The target, a UrcA family protein from Microvirga: MMFRAVAATCLLLAAGHAIAAPEKPKPASALVITNAREVPATDVAIGANGRTVRVTKPLASQAKTTLKLPKMPGCVVAIAANFADQSSVQMDEFDVCKDRTIRFTD

The starting binder, an antibody Fv: VH: QVQLVQSGAEVKKPGASVKVSCKASGYFFELYNINWMRQAPGQGLEWMGWINPLGGTAKYADKFQGRVTFTLDTSISTAYMELSRLRSDDTAVYYCARLQFVGKVSHYWGQGTLVTVSS VL: DVVMTQSPLSLPVTLGQPASISCRSSQSIDLSNPFNGLHWYLQKPGQSPQLLIYKVSNRASGVPDRFSGSGSGTDFTLKISRVEAEDVGVYYCMQKSRSRLTFGQGTKLEIK

Predicted complex (target, then binder):
């Protein structure tokens, strides 16, 4: 079982000029969570800005839901899920400035 | 900086119970399992089980089923292990640990709590 | 539960020489399941265990490349290509399958 993030845009810096820092992507205000596994996700939660935000219903196989995030001072959230087959997944460094979708896969 | 800080050493008589605490900091306590292990003096590591704060389930190693209970107080980010009907061969250092095997692999252990059971 | 058997239990080694530790499980470990695995820990004197190798062959962060792991099914091996003084301690294999963990008995590595 794996997390899958949508690829972030790569910025190329122009040669021969003063290098300007790329504009920092803003944190997503919501995440789309997709369960692409064959078993339900019985519990899903996000740790963000000192708060735990839970998906209120089990997330069925092949289902998706949108979870609003609290106002983010930074880019990093933690993610946890339990599944009906008694497996679980945790990830403590998900970048919501680059990605706004989470996909649980086999 | 993830930390797991355990309660202090205990001396118990056979037949008593002990409750060891494990206070977590530096991460979202509700999102990660807490595993419990023990190590008798001069002996190897032994897994006792885990508790999952998300959903509230626990799993116990067969050897400890019926004698050990894991509980949580999420308001203070603390896990507890209670072992009942103590015997002298329960003398050991007890550890809590956050063990993450999928995604970014990271393992954090508490400092250990010596429990001595003697008459 | 799955029983993990390590050999040797005591391993005196000359500095700079290789070392090898075997770990055998009573049941095959299904490595196609990403939640399963065979892992190696080092417990240095007076310390909590630290992760060396996860999922058979992956070195944990900060672990020197002189440590390597291999194996499948029921047979697993940890190798140290050149033992250094800092490698002294007790080595444990640990399996995870069916949401349960089991440690081997440990191998005490000493410099002779």

The site is mostly a surface of target strands, rich in alanine and glycine. VH F28 lies against G47, A48, G50 and A78, VH L31 covers A45, A78 and A80, and VH L54 sits beside it, reaching D43 and N82. Around them, VH E30, VH R98 and VH K104 form salt bridges with R54, D92 and E93 respectively, while VL F35 rests on M1 and S87 through V89.

Binder residues carry VH or VL, unmarked residues are the target's, and numbering is sequential along each chain. Each round mutates the incumbent, the best design so far. All structures and outcomes are computed, and none has experimental backing.

What would you expect if VH G55L, in CDR-H2, were applied to the binder?

Prediction: Expect much weaker binding. The glycine only grazes D43, R54 and N82, and with leucine the complex cannot be modelled reliably. The loop may need glycine's small size or unusual backbone freedom.

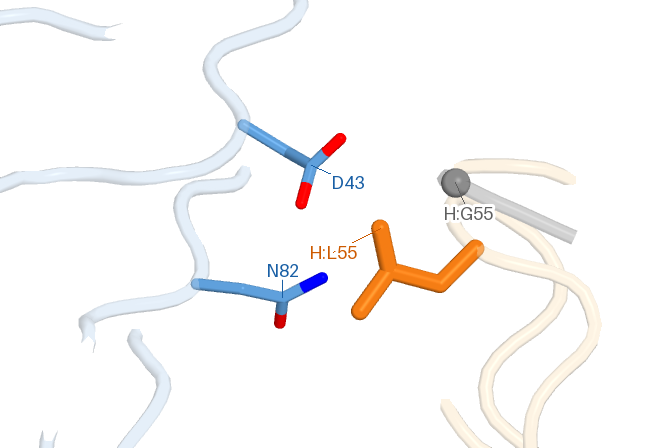
VH G55L near target D43 and N82, with the old side chain gray, the new one orange and target residues blue. Only one of the repeated predictions is pictured each time, with dashes for its possible hydrogen bonds; the discussion ignores those that don't recur across predictions.

Would VH E30P + VH G55N + VL S99G bind better or worse than the incumbent?

Prediction: Far worse. Proline at VH 30 gives up a hydrogen bond to T52 and the R54 salt bridge. VH N55 makes only marginal contact, VL G99 loses a faint touch on Q86, and VH L54 stops packing against N82. No single mutation can be blamed.

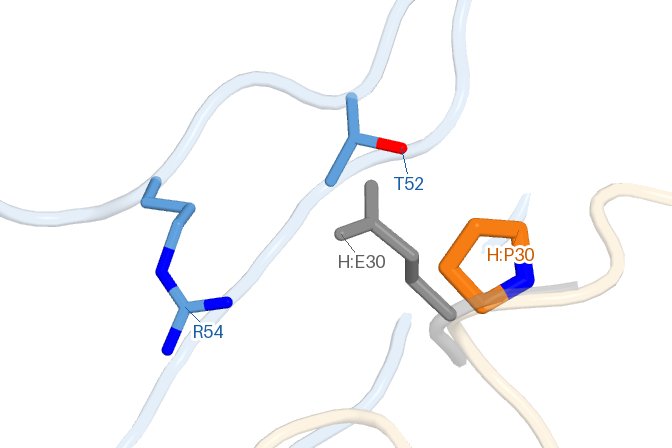
VH E30P with target T52 and R54.

Should VH L54V be considered a downgrade from the incumbent?

Prediction: Yes, a downgrade. Valine keeps D43 and N82 but no longer covers A45, A80 or A81. New backbone hydrogen bonds from CDR-H2 to R54 apparently cannot replace leucine's reach onto these alanines.

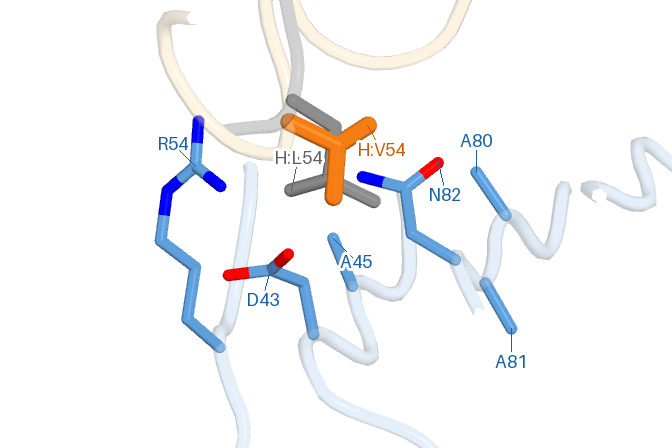
VH L54V with target D43, A45, R54, A80, A81 and N82.

Does VH F28W, in CDR-H1, cost us anything in binding?

Prediction: Yes, some predicted binding is lost. Tryptophan retains G47 and A78 but loses A48 and G50. Its larger ring probably fits less neatly against this patch of small residues.

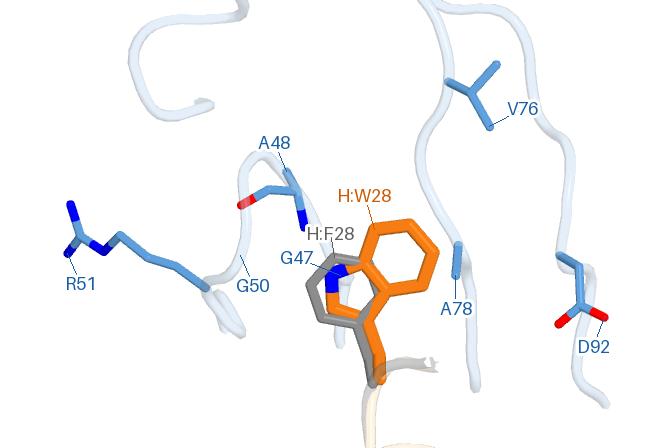
VH F28W with target G47, A48, G50 and A78.

Does the VH N52S + VH G55L + VL F35Y variant lose affinity?

Prediction: Yes, modelled affinity falls sharply. The binder adopts a different pose: VH 52 trades its hydrogen bond to N82 for one to Q90, VH L55 lands on A80 and A81, and VL Y35 moves to A5, M91, E93 and F94. VH G55L is damaging alone, so the other two are hard to judge.

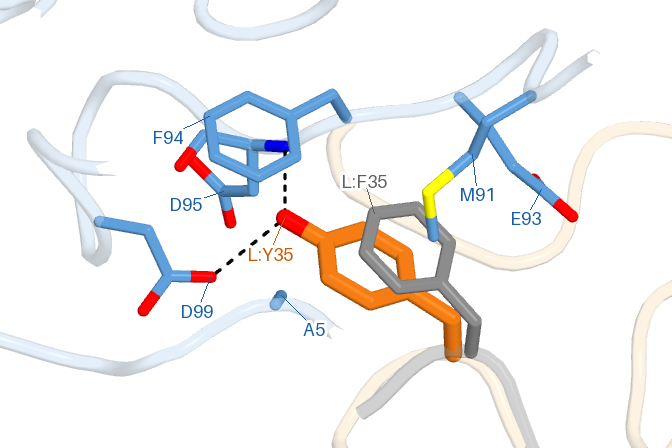
VL F35Y near target A5, M91, E93 and F94, with the old binder laid onto the new pose.

Does VH F28T + VH L31R + VL F35S gain or lose affinity?

Prediction: It loses much of its expected affinity. Three hydrophobic side chains that lie on the target become polar or charged, and no dependable pose emerges. Lost nonpolar packing is a likely cause.

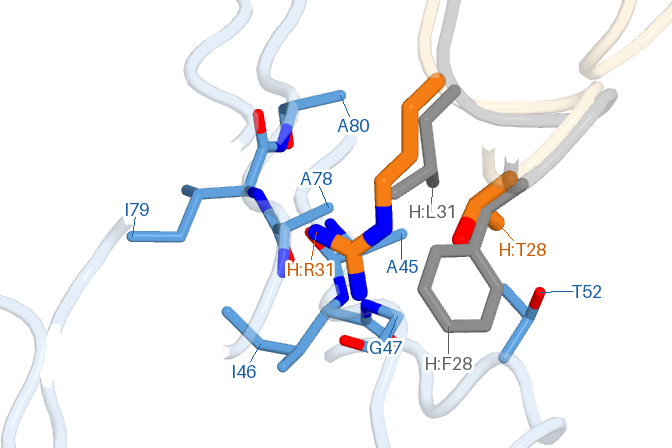
VH L31R + VH F28T, laid onto the earlier pose, near target A45, G47, A78 and A80.

What would you expect from VH V102H, in CDR-H3?

Prediction: Expect stronger binding, probably. Valine brushes M1 and Q90, and histidine touches S88 and Q90 just as lightly. Elsewhere, VL F35 gains packing on R37 and VH L54 loses it on N82. These contacts do not clearly explain the gain. VH V102H is carried forward in the new incumbent.

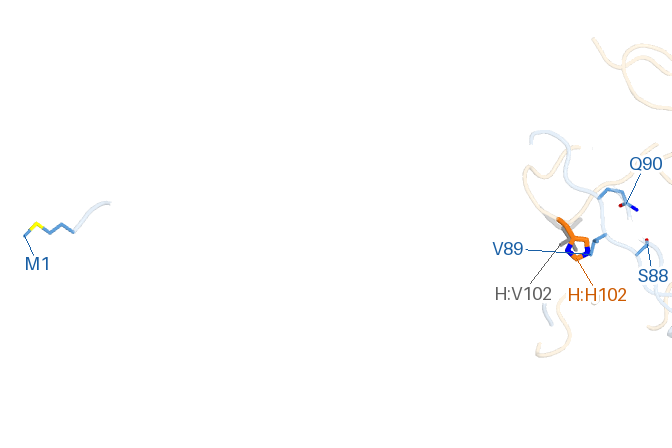
VH V102H with target M1, S88, V89 and Q90.

Would VH F28W + VH N52S + VH L54Q bind better or worse than the incumbent?

Prediction: Much worse, with no trustworthy placement on the target. The tryptophan is unfavorable alone. In addition, serine may be too short for the hydrogen bond to N82, and glutamine too polar for A80 and A81.

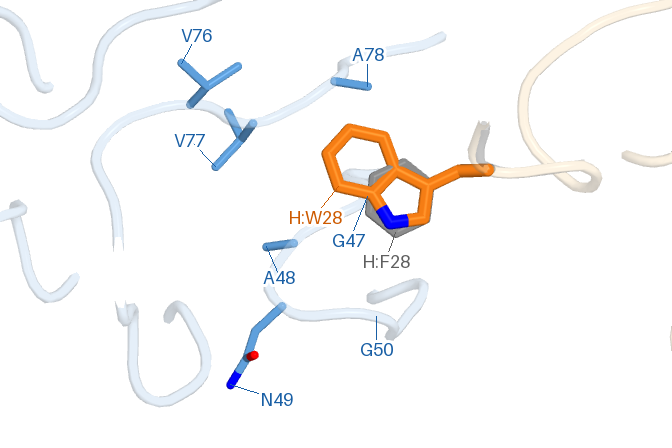
VH F28W, laid onto the earlier pose, near target G47 through G50 and A78.

Is VH F28L + VH E30T + VL S99H a downgrade?

Prediction: No, essentially a lateral move, and the incumbent stays. VH L28 holds only G47 and G50, and VH T30 loses the T52 hydrogen bond. In CDR-L3, VL H99 packs against Q86 and bonds to the backbone of D85, where serine bonds to that of Q86. Gains and losses may cancel.

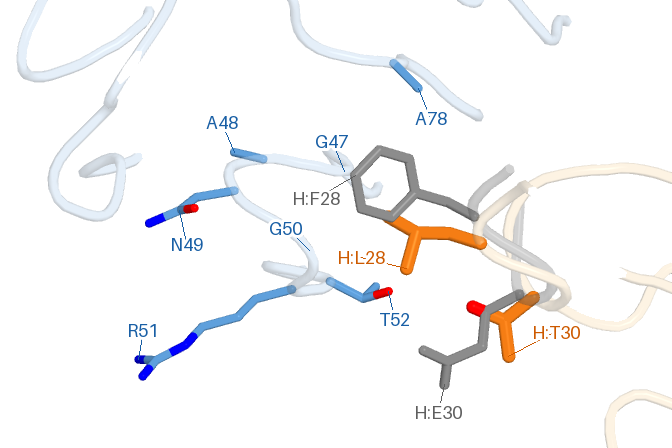
VH F28L + VH E30T with target G47, G50, T52 and A78.

Does VH L31I + VH L54H + VL F35H cost any binding?

Prediction: Yes, a great deal is expected to go, and the pose becomes uncertain. Both leucines over the alanine patch change, as does the ring lying on R37 and S87 through V89. Altered branching and added polarity may together spoil the fit.

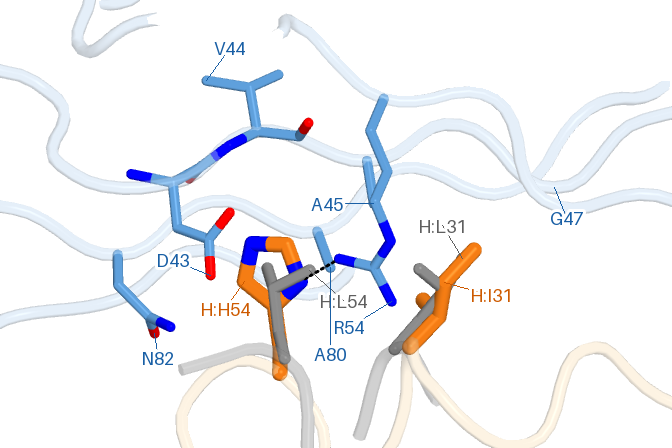
VH L31I + VH L54H with target D43, A45, R54 and A80.

Does the VH G55H variant lose affinity?

Prediction: Yes, computed affinity drops. Histidine turns glycine's slight contact with N82 into packing and a hydrogen bond, while VH L54 exchanges A81 for A45. A loss despite added contact suggests that glycine matters for the loop's shape.

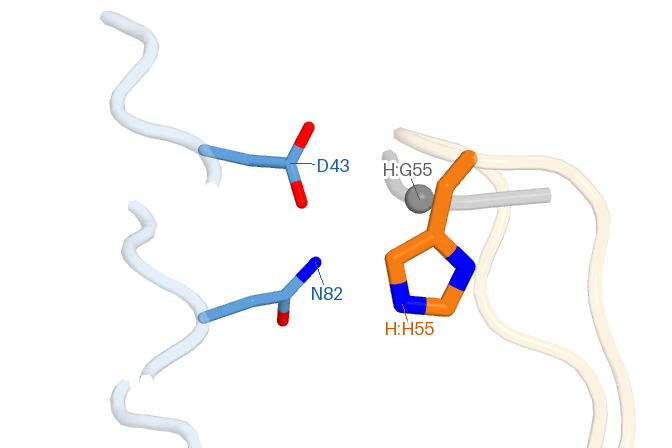
VH G55H with target D43 and N82.

Does VH G55L gain or lose affinity now that VH H102 is present?

Prediction: It loses predicted affinity heavily. Replacing the glycine beside D43 and N82 again leaves no reliable complex. Since histidine does less harm here, bulk is probably only part of the problem.

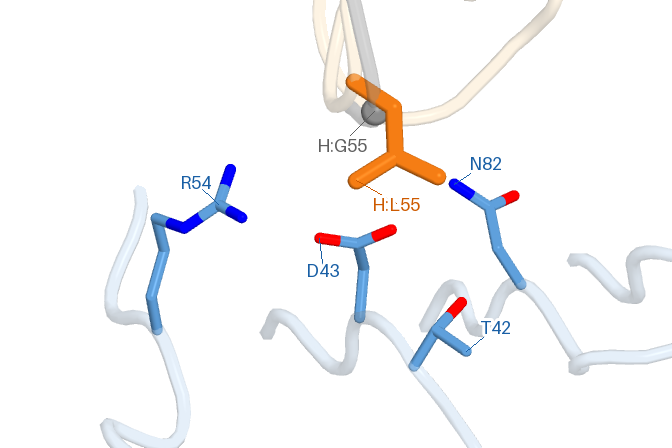
VH G55L, laid onto the earlier pose, near target T42, D43, R54 and N82.

What would you expect if VH E30N were applied?

Prediction: Expect roughly unchanged binding, so the mutation is not kept. Glutamate packs against T52 and hydrogen-bonds to it, whereas asparagine hardly reaches it. That contact seems to contribute little.

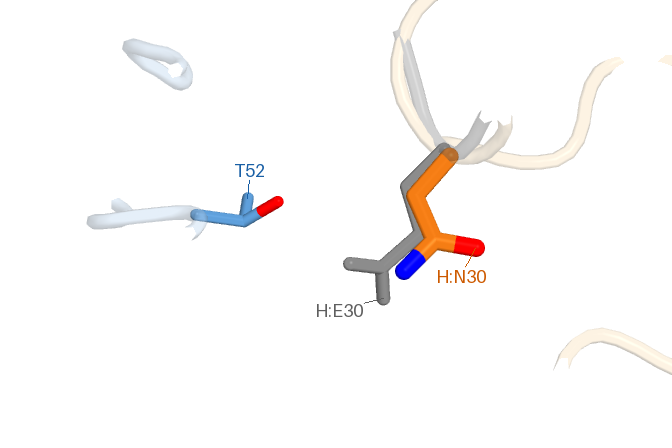
VH E30N with target T52.

Would VH L54Y bind better or worse than the incumbent?

Prediction: Far worse. Tyrosine lies against D43 and R54, abandoning A80 and A81, and VH E30 loses its bond to T52. As with valine, leaving the alanines is the likely cost.

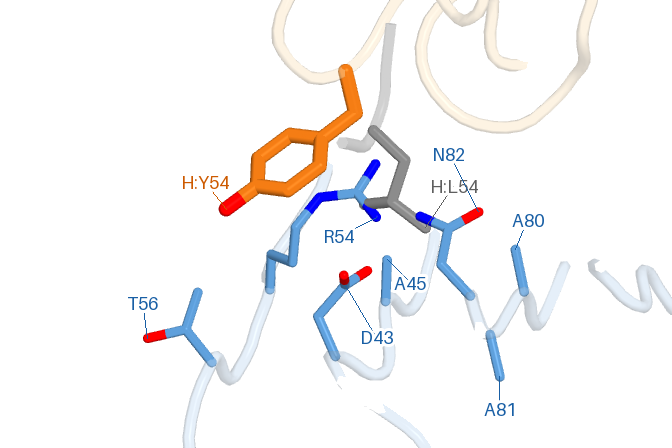
VH L54Y with target D43, R54, A80 and A81.

Should VH L31R count as a downgrade?

Prediction: Yes, a severe one, with no convincing pose. Leucine covers A45, A78 and A80, whose methyl groups offer nothing to balance a charge. Arginine is probably too long and too polar for them.

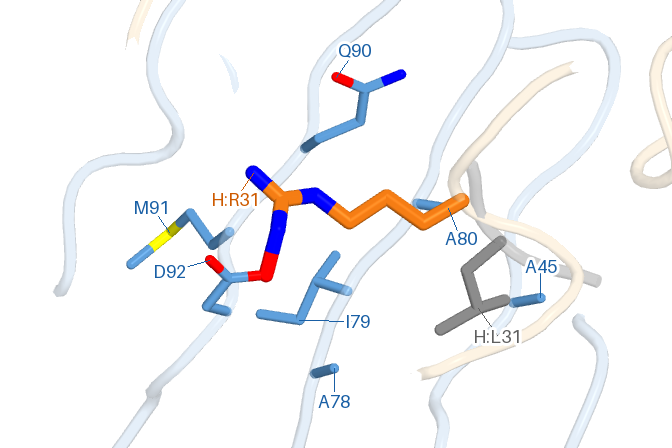
VH L31R with target A45, A78 and A80.

Does VH F28Y + VH G56N + VL R100T cost us anything?

Prediction: No, it gains modelled binding. Tyrosine keeps phenylalanine's packing and adds hydrogen bonds to the backbone of A48, N49 and G50. Neither VH 56 nor VL 100 has steady target contact before or after. VL R98 gains a salt bridge to D85, while VH K104 loses its bridge to E93. The new hydroxyl is a plausible contributor, but its effect is not isolated. All three mutations enter the incumbent.

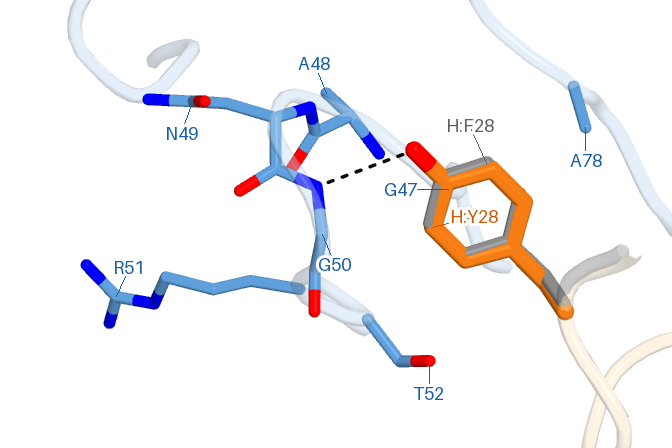
VH F28Y with target G47, A48, N49, G50 and A78.

Does the VH Y32F variant lose affinity?

Prediction: No, it gains expected affinity and becomes the incumbent. This CDR-H1 ring gives up a hydrogen bond to D92, but its packing spreads from Q90 to include A78, M91 and D92. VH Q100 also picks up M91 and a bond to the D92 backbone. Removing the hydroxyl may let the surfaces settle closer.

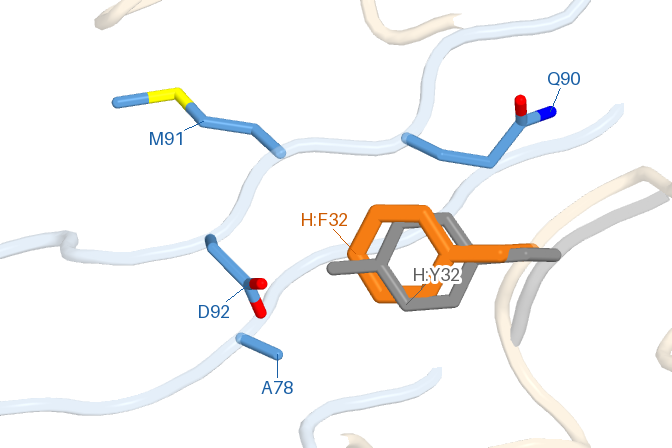
VH Y32F with target A78, Q90, M91 and D92.

The best design overall, predicted to bind far better than the start, carries VH F28Y + VH Y32F + VH G56N + VH V102H + VL R100T: VH: QVQLVQSGAEVKKPGASVKVSCKASGYYFELFNINWMRQAPGQGLEWMGWINPLGNTAKYADKFQGRVTFTLDTSISTAYMELSRLRSDDTAVYYCARLQFHGKVSHYWGQGTLVTVSS VL: DVVMTQSPLSLPVTLGQPASISCRSSQSIDLSNPFNGLHWYLQKPGQSPQLLIYKVSNRASGVPDRFSGSGSGTDFTLKISRVEAEDVGVYYCMQKSRSTLTFGQGTKLEIK

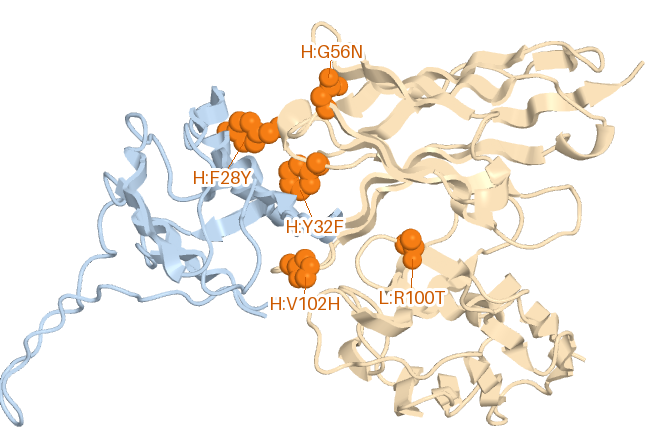
The whole final complex, with the target pale blue, the binder pale orange and side chains that differ from the start as orange spheres.

What does this target want from a binder?

The predictions favor well-fitted nonpolar side chains over its alanine-rich strands: leucine at VH 31 and VH 54 around A45 and A80, and phenylalanine at VH 32 against A78 and Q90 through D92. At VH 28 they favor a single aromatic ring, with tyrosine able to bond to the backbone of A48 through G50. They also prefer glycine at VH 55 and histidine at VH 102, which meets F3 and V89 in the final model.

Around this core, VL F35 supplies packing, VH N52 bonds to N82, and VH R98, VH K104 and VL R98 pair with D92, E93 and D85 in the final model, though none is tested alone. VH 30 tolerates asparagine. The predictions argue against tryptophan at VH 28, arginine at VH 31, valine or tyrosine at VH 54, and leucine or histidine at VH 55.